How does a small helical protein grip a surface where greasy side chains lie among charged groups and exposed backbone? This site on the bacterial UPF0102 protein SAMN05216233_110141 spans helix, strand and loop, and a binder must cover its hydrocarbon without leaving buried polar groups unpaired. The structures and effects on binding described here are a model's predictions, plausible but unmeasured.

Target sequence: MSFARMRFGRRSEKRAARHLKRRGYRILAMNAVTPLGEIDIVAEDGETLVFVEVKARTTLLFGRPEEAVTRSKQATLARAALYWLKSRDALCRPARFDVVAIMAGGGASNVQVIENAFPIPIR

Starting binder: MSEEEKEEDMIAILIFLRYEVLKVKKEDISEEEKRRKREELFRHFKRIFRQFGLEDKIPKLRRFVDRFA

Folding the sequences together gives this model.
């Protein structure tokens, strides 16, 4: 991964977090690392725990929202989320996966939140 | 895997199912369609339980889905 892509990713994650806060989410963690994978943002939407993947948009989402994240990435995120839930004793609340797609350029109209973007994947 | 590890995995998976079942409950659709969607959720999560070695916990999965009906 190029240095420019790494910096773009971190900026995109901060933009995603700010956008989610404006939507009423509360941010619990950024860049949560687990032995099973990395979670870009862990947040709350009311009672619901939300595991967020931030995707820089270089491809528009013309297909189904769940197709924005590959099945391999969905599986990695799901395993990391299960680990996070167990390690935090946070097992009494509903949970979901969201995707935040961000175009370069920084405007609020360049952020798309896809709520409940995919279920726990099946092989 | 220990019974404790299996139970923790089951509970974590059920957190995601809880969201889906609550979403169905709030939809403005007929009770027949809600029942159909809950059965689809049960079948989907049954397959997940199998993937995580939780086949013996499938009766708990059924009760969980029915409780939020």
């Amino acid at each position: 991964m190029s240095f420019a892509r790494m910096r773009f990713g971190r900026r995109s994650e901060k933009r995603a977090a700010r956008h989610l806060k404006r939507r009423g989410y509360r941010i619990l963690a950024m860049n949560a690392v687990t032995p099973l994978g990395e979670i870009d943002i862990v947040a709350e939407d009311g009672e619901t725990l939300v595991f967020v993947e931030v995707k820089a948009r270089t491809t528009l989402l013309f297909g189904r929202p769940e197709e924005a994240v590959t099945r391999s990435k969905q599986a990695t995120l799901a395993r990391a989320a299960l680990y996070w839930l167990k390690s935090r004793d946070a097992l009494c609340r509903p949970a979901r996966f969201d995707v935040v797609a961000i175009m370069a350029g920084g405007g609020a109209s360049n952020v798309q939140v896809i709520e409940n973007a995919f279920p726990i994947p099946i092989r | 895997m220990s019974e404790e590890e299996k139970e923790e995995d089951m509970i974590a998976i059920l957190i995601f199912l809880r969201y889906e079942v609550l979403k169905v409950k709030k939809e403005d659709i007929s009770e027949e369609e809600k029942r159909r969607k809950r059965e689809e959720l049960f079948r989907h999560f049954k397959r997940i339980f199998r993937q995580f070695g939780l086949e013996d916990k499938i009766p708990k999965l059924r009760r969980f889905v029915d409780r939020f009906a």

The binder's first helix lies across target Leu82, Leu85 and the stretch from Leu91 to Phe97. Its second helix meets the target's terminal loop, Pro119 to Arg123. Each candidate is made from, and compared with, the working design: the best so far, initially the starting binder. All mutations are in the binder.

## Candidate 1

Problem: What do Phe16→Leu and Arg18→Ala do in the first helix?

Solution: The candidate scores below the working design and has no reliable predicted placement. Binder Phe16 normally nestles among target Phe51, Leu82, Leu85, Phe97 and Ile120, while binder Arg18 hydrogen-bonds to the backbone of target Cys92. Smaller side chains may give up both interactions, but their effects cannot be separated.

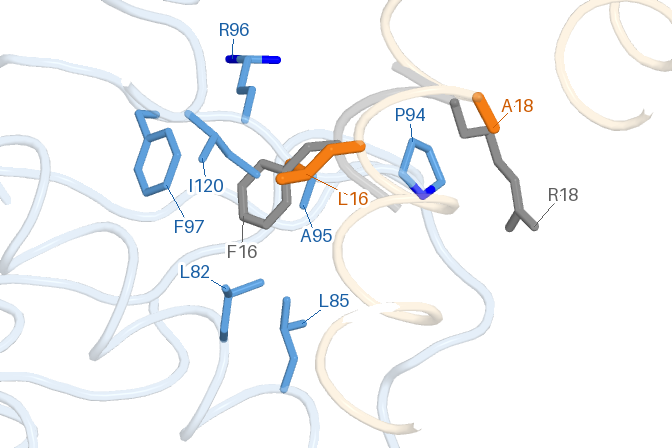
Phe16→Leu and Arg18→Ala are overlaid on the earlier pose near target Leu82, Pro94 and Phe97, with old side chains gray, new ones orange and target residues blue. Throughout, dashed lines are the polar contacts of just the one model drawn; the description keeps to bonds found in a majority of the models.

## Candidate 2

Problem: How does Phe16→Met fare alone?

Solution: The modelled interface deteriorates, and the binder's position becomes uncertain. Methionine is hydrophobic but flexible, which suggests that the hollow around target Leu85 and Phe97 prefers a broad, rigid ring.

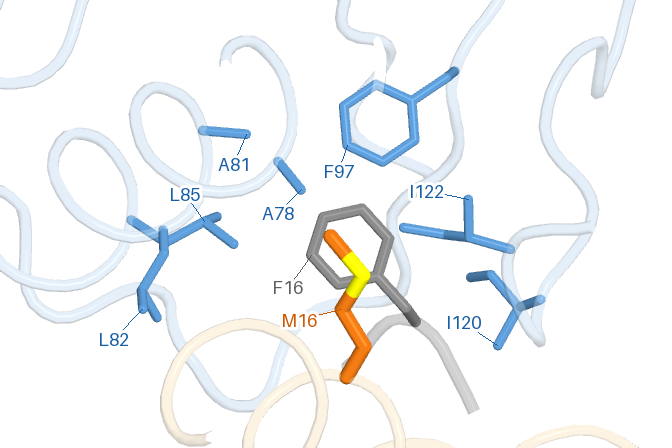
Phe16→Met is shown with target Leu82, Leu85 and Phe97.

## Candidate 3

Problem: Ile48→Val removes one carbon from the second helix. What follows?

Solution: It scores far above the starting binder and becomes the working design. Both side chains rest against target Ile120, but binder Gln51 now gains a hydrogen bond to the backbone of target Pro121. The smaller residue may let the helix settle better against the loop.

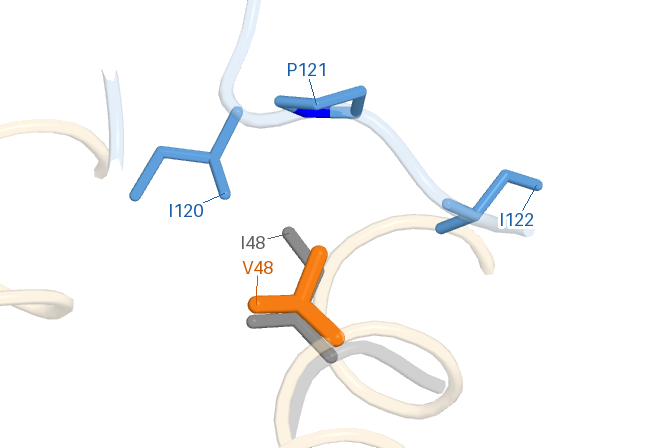
Ile48→Val appears beside target Ile120, Pro121 and Ile122.

## Candidate 4

Problem: What happens with His44→Phe, Arg47→Met and Val48→Ile in the second helix?

Solution: The modelled interface deteriorates sharply, leaving no dependable pose. Binder His44 and Arg47 both touch target Ile122 in the working design, and the histidine hydrogen-bonds to the backbone of target Ile120, which a phenyl ring cannot do. The return of isoleucine also undoes the previous gain and might alone explain the drop.

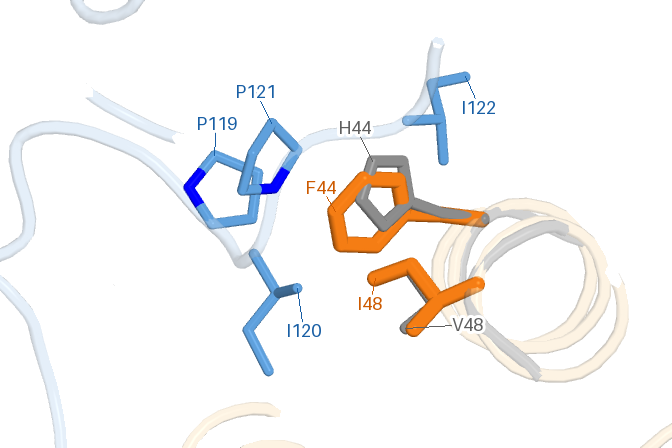
His44→Phe and Val48→Ile are overlaid on the earlier pose along target Pro119 to Ile122.

## Candidate 5

Problem: How does Ile11→Leu in the first helix combine with Phe45→Tyr and Arg47→Glu in the second?

Solution: The modelled interface improves greatly, and all three are carried forward. Binder Tyr45 packs against target Ile120, whereas phenylalanine has no consistent partner. Binder positions 11 and 47 still touch target Leu91 and Ile122, respectively. The added packing may help, though no mutation is isolated, and the gain comes despite lost hydrogen bonds to target Cys92 and Pro121.

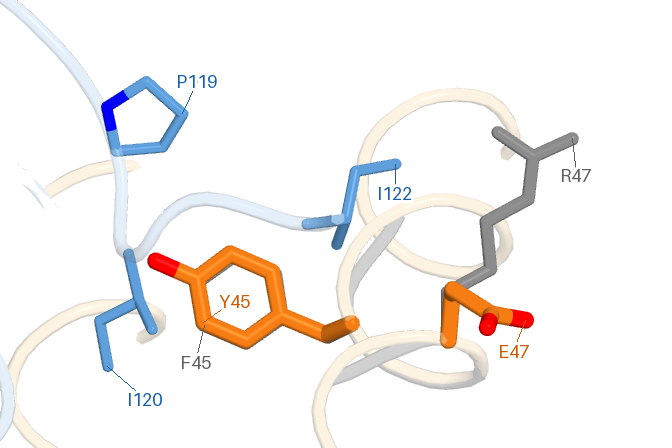
Arg47→Glu and Phe45→Tyr are shown with target Pro119, Ile120 and Ile122.

## Candidate 6

Problem: What is the effect of Tyr19→Ile in the first helix?

Solution: The candidate scores far below the working design and cannot be placed with confidence. Binder Tyr19 spreads across target Thr48, Pro94, Ala95, Arg96 and Asn116. Short, branched isoleucine probably lacks the reach and polarity that this partly polar patch favors.

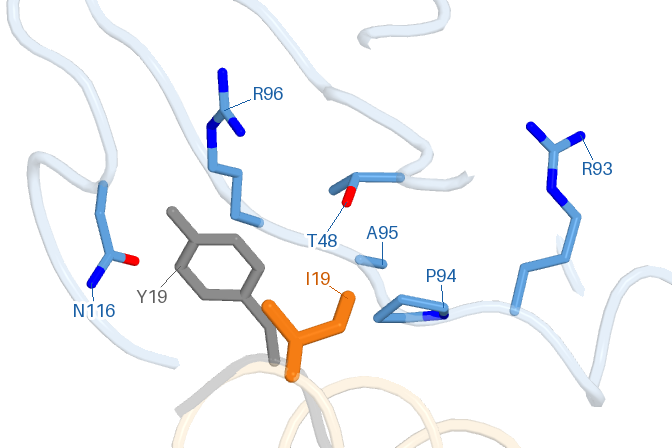
Tyr19→Ile is overlaid on the earlier pose near target Thr48, Arg96 and Asn116.

## Candidate 7

Problem: Where do Glu8→Leu, Ile13→Trp and Phe16→Met, all in the first helix, leave the design?

Solution: It scores far below the working design, with no trustworthy pose. Beforehand, binder Glu8 lies against target Lys86, and binder Ile13 against target Leu82 and Ile120. Losing a charge near lysine and crowding in tryptophan could both hurt, but Phe16→Met is already unfavorable alone.

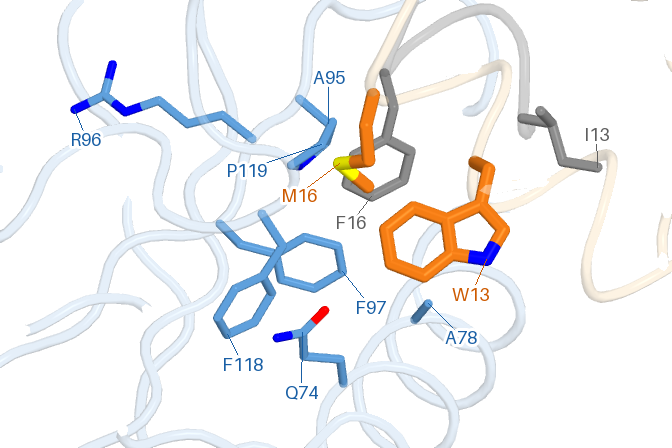
Phe16→Met and Ile13→Trp appear with target Ala95, Phe97 and Phe118.

## Candidate 8

Problem: What comes of Ala12→Ile and Ile13→Gly in the first helix, with His44→Tyr in the second?

Solution: The modelled interface deteriorates severely. Binder Ile12 reaches target Ala78, Arg79 and Leu82, where alanine only grazes the surface, but binder Gly13 surrenders most of isoleucine's packing. Binder Tyr44 keeps target Ile122 while losing the hydrogen bond to target Ile120, and the backbone bond between binder Ile15 and target Ala95 also goes. Added bulk beside a helix-weakening glycine may shift the whole helix.

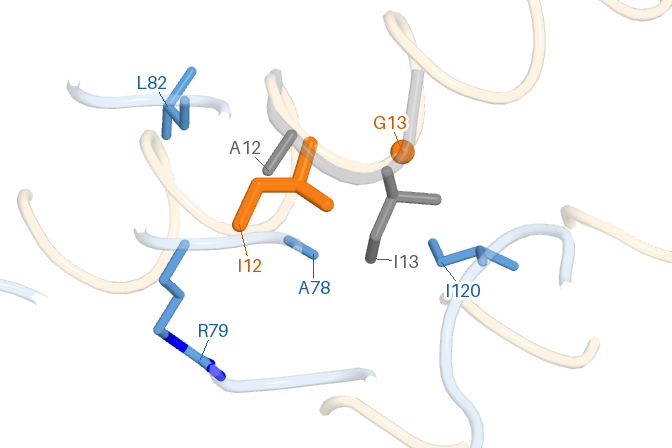
Ala12→Ile and Ile13→Gly are shown near target Ala78, Arg79, Leu82 and Ile120, with the old binder overlaid on the new pose.

## Candidate 9

Problem: How does the first helix respond to Asp9→Leu, Phe16→Leu and Tyr19→Met?

Solution: The result scores far below the working design, and its placement is unresolved. Leucine cannot reproduce the salt bridge from binder Asp9 to target Lys86, and two broadly packed rings disappear too. Any of these losses could contribute.

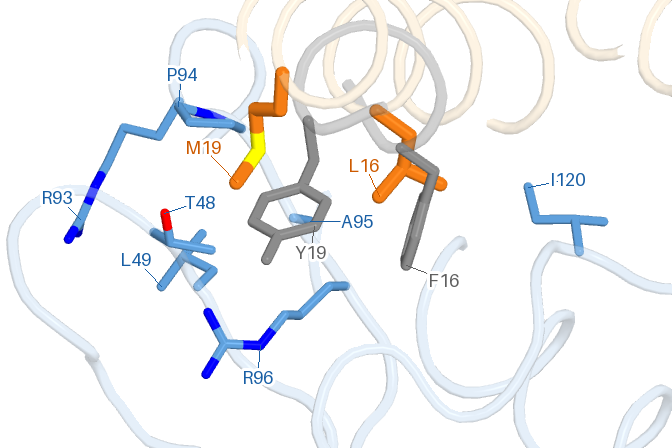
Phe16→Leu and Tyr19→Met are overlaid on the earlier pose near target Thr48, Arg96 and Ile120.

## Candidate 10

Problem: What do Leu11→Val and Lys23→Gln change in the first helix?

Solution: The candidate scores level with the working design, which stays. Valine still touches target Leu91, and binder Lys23 has only a glancing contact with target Asn116 to lose. Binder Ile15 slips off target Arg93 at no evident cost.

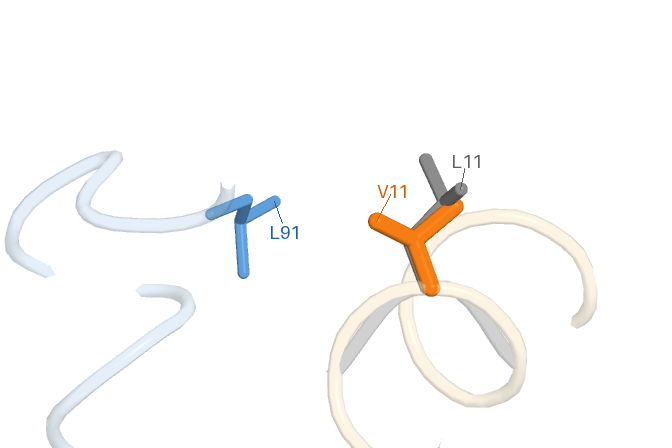
Leu11→Val is shown beside target Leu91.

## Candidate 11

Problem: How do Ile15→Ala and Phe52→Tyr, one in each helix, fare together?

Solution: The modelled interface improves, and both join the working design. Alanine gives up packing against target Leu85, Leu91 and Arg93 but keeps the backbone hydrogen bond to target Ala95. Binder Tyr52 retains target Leu82 and leaves target Arg79. Meanwhile binder Ala12 reaches target Leu85, binder Val48 reaches target Ile122, and binder Arg18 regains its bond to target Cys92. Less bulk may allow closer seating, although either mutation could be responsible.

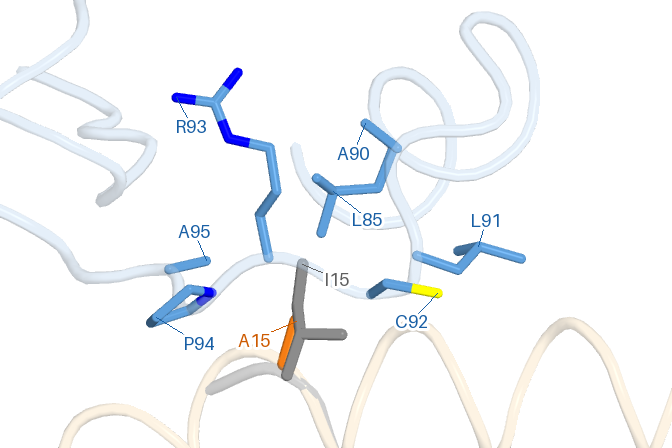
Ile15→Ala appears with target Leu85, Leu91, Arg93 and Ala95.

## Candidate 12

Problem: What follows from Glu47→His and Gln51→Met in the second helix?

Solution: The modelled interface holds steady, and neither is kept. Histidine touches target Ile122 just as glutamate does. Methionine trades a hydrogen bond to the backbone of target Arg123 for packing against target Pro121, while binder Val48 loses target Ile122. These changes may offset each other or simply matter little.

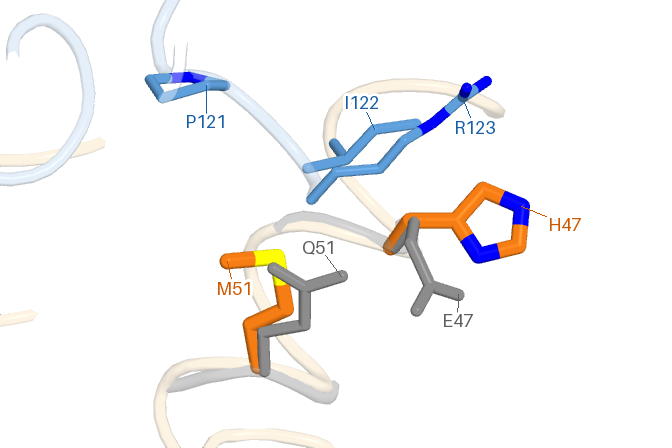
Gln51→Met and Glu47→His are shown along target Pro121 to Arg123.

## Candidate 13

Problem: What happens when the first helix takes Ala15→Ile, Phe16→Asn and Glu20→Asp?

Solution: The modelled interface deteriorates greatly, and no convincing pose emerges. A small polar amide replacing binder Phe16 is the likeliest cause, given its hydrophobic surroundings. Aspartate may also fall short of target Asn116, the hydrogen-bond partner of binder Glu20.

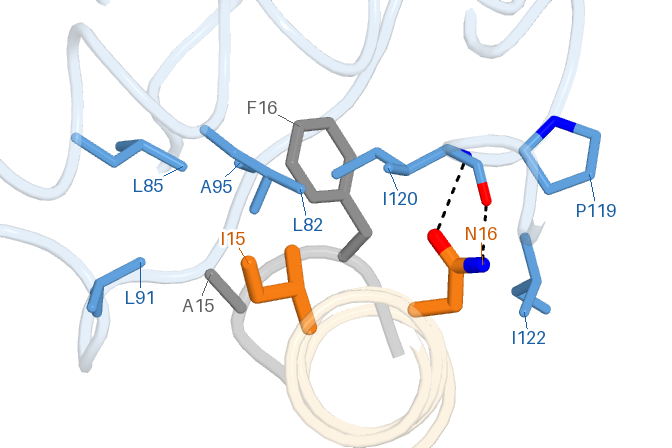
Phe16→Asn and Ala15→Ile appear with target Leu82, Leu85 and Leu91.

## Candidate 14

Problem: Gln51→Glu adds a negative charge to the second helix. What is the result?

Solution: It scores about the same, so the working design stands. Similar in shape to glutamine, glutamate preserves the packing against target Ile122 and Arg123 and the hydrogen bond to the latter's backbone. The charge brings no apparent benefit, even near an arginine.

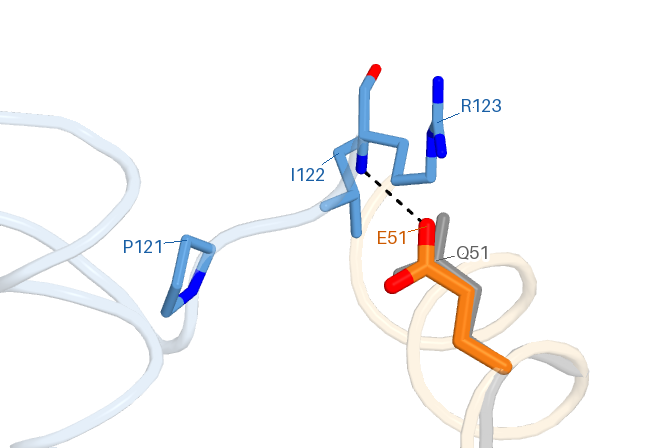
Gln51→Glu is shown with target Pro121, Ile122 and Arg123.

## Candidate 15

Problem: What does the hydroxyl of Ala15→Ser do in the first helix?

Solution: The candidate scores on a par with the working design, and alanine stays. Serine keeps the backbone bond to target Ala95 and adds hydrogen bonds to the backbone of target Leu91 and Arg93. These perhaps only repay the cost of taking the hydroxyl out of water.

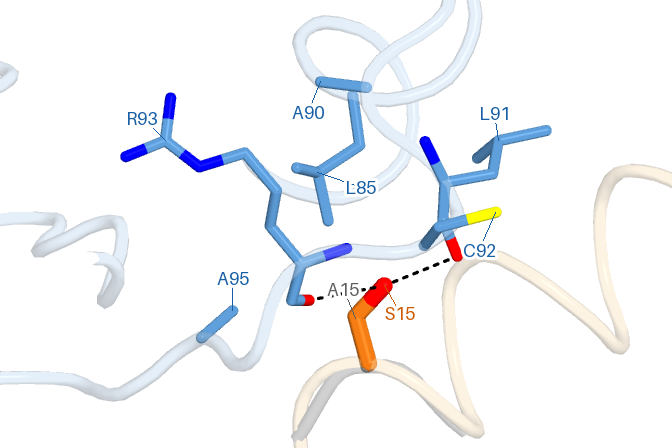
Ala15→Ser appears beside target Leu91, Arg93 and Ala95.

## Candidate 16

Problem: How do Ala15→Met, Tyr19→Leu and Glu20→Gln fare in the first helix?

Solution: Together they score far below the working design, without a credible placement. Leucine removes the ring and hydroxyl that lie by target Thr48 and Arg96, echoing Tyr19→Ile. Extra bulk near target Ala95 and an altered partner for target Asn116 may also count.

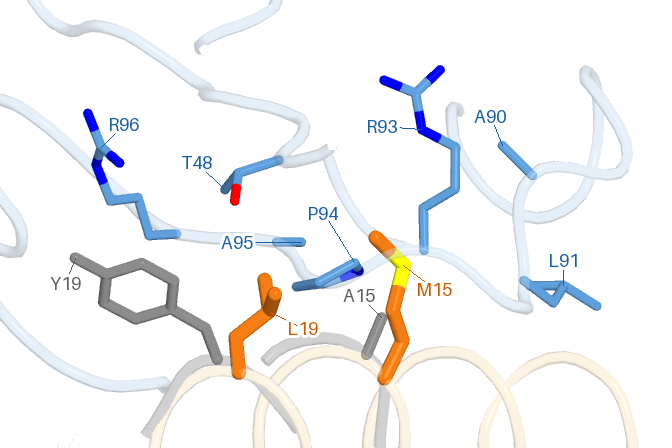
Tyr19→Leu and Ala15→Met are overlaid on the earlier pose near target Thr48, Leu91 and Arg96.

## Candidate 17

Problem: What does Val48→Trp do in the second helix?

Solution: The modelled interface deteriorates steeply. Tryptophan keeps valine's contacts with target Ile120 and Ile122 and adds target Pro121, while binder Leu22 gains target Pro94. These contacts do not explain the drop, but valine's advantage over both isoleucine and tryptophan suggests limited room.

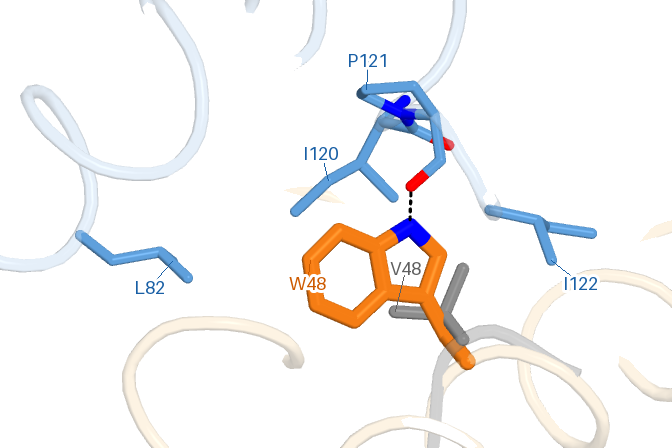
Val48→Trp is shown with target Leu82 and Ile120 to Ile122.

## Candidate 18

Problem: What results from Asp9→Glu and Tyr19→Gln in the first helix, with Glu47→Asp in the second?

Solution: The candidate scores roughly even with the working design and is not adopted. The exchanged acids keep the salt bridge to target Lys86 and the contact with target Ile122. Binder Gln19 hydrogen-bonds to target Thr48 and lies against target Ala95 and Arg96, so polarity may compensate for the missing ring. Elsewhere, a hydrogen bond to target Pro121 appears and the one to target Cys92 is lost.

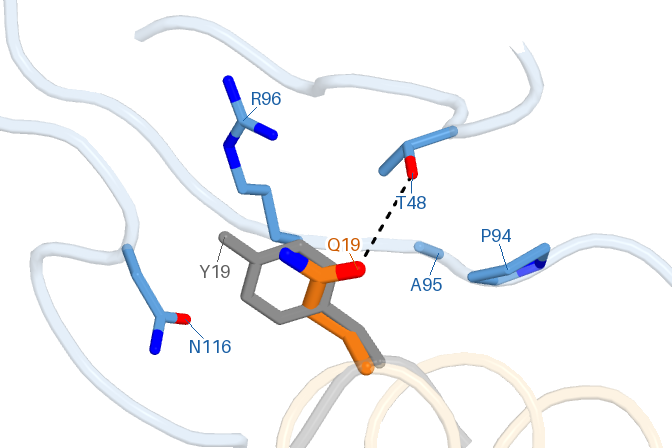
Tyr19→Gln appears with target Thr48, Ala95 and Arg96.

## What the target wants

Candidate 11 is the best overall and scores far above the start, with a confidently predicted interface. It carries Ile11→Leu, Ile15→Ala, Phe45→Tyr, Arg47→Glu, Ile48→Val and Phe52→Tyr.

Final binder: MSEEEKEEDMLAILAFLRYEVLKVKKEDISEEEKRRKREELFRHYKEVFRQYGLEDKIPKLRRFVDRFA

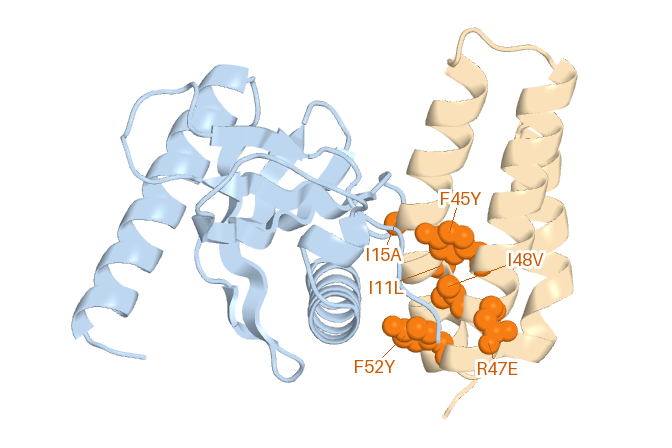
The final complex is shown with the target pale blue, the binder pale orange and side chains that differ from the start as orange spheres.

On the binder's first helix, the predictions favor phenylalanine at 16 to fill the hydrophobic hollow, and a long side chain with a polar end, tyrosine or glutamine, at 19. Alanine or serine suffices at 15, whose backbone pairs with target Ala95. The best design also keeps an acid at 9 for target Lys86 and glutamate at 20 for target Asn116, though neither is tested alone.

On the second helix, the predictions favor compact valine at 48 against target Ile120. Hydrogen-bonding histidine at 44 and tyrosines at 45 and 52 accompany it, on evidence from combined mutations only. Binder positions 11, 47 and 51 accept several side chains.

The predictions argue against removing the ring at 16, putting an aliphatic side chain at 19 or enlarging 48. Fit appears to matter more here than added contact, since extra packing or hydrogen bonds can leave the modelled interface no better, or much worse.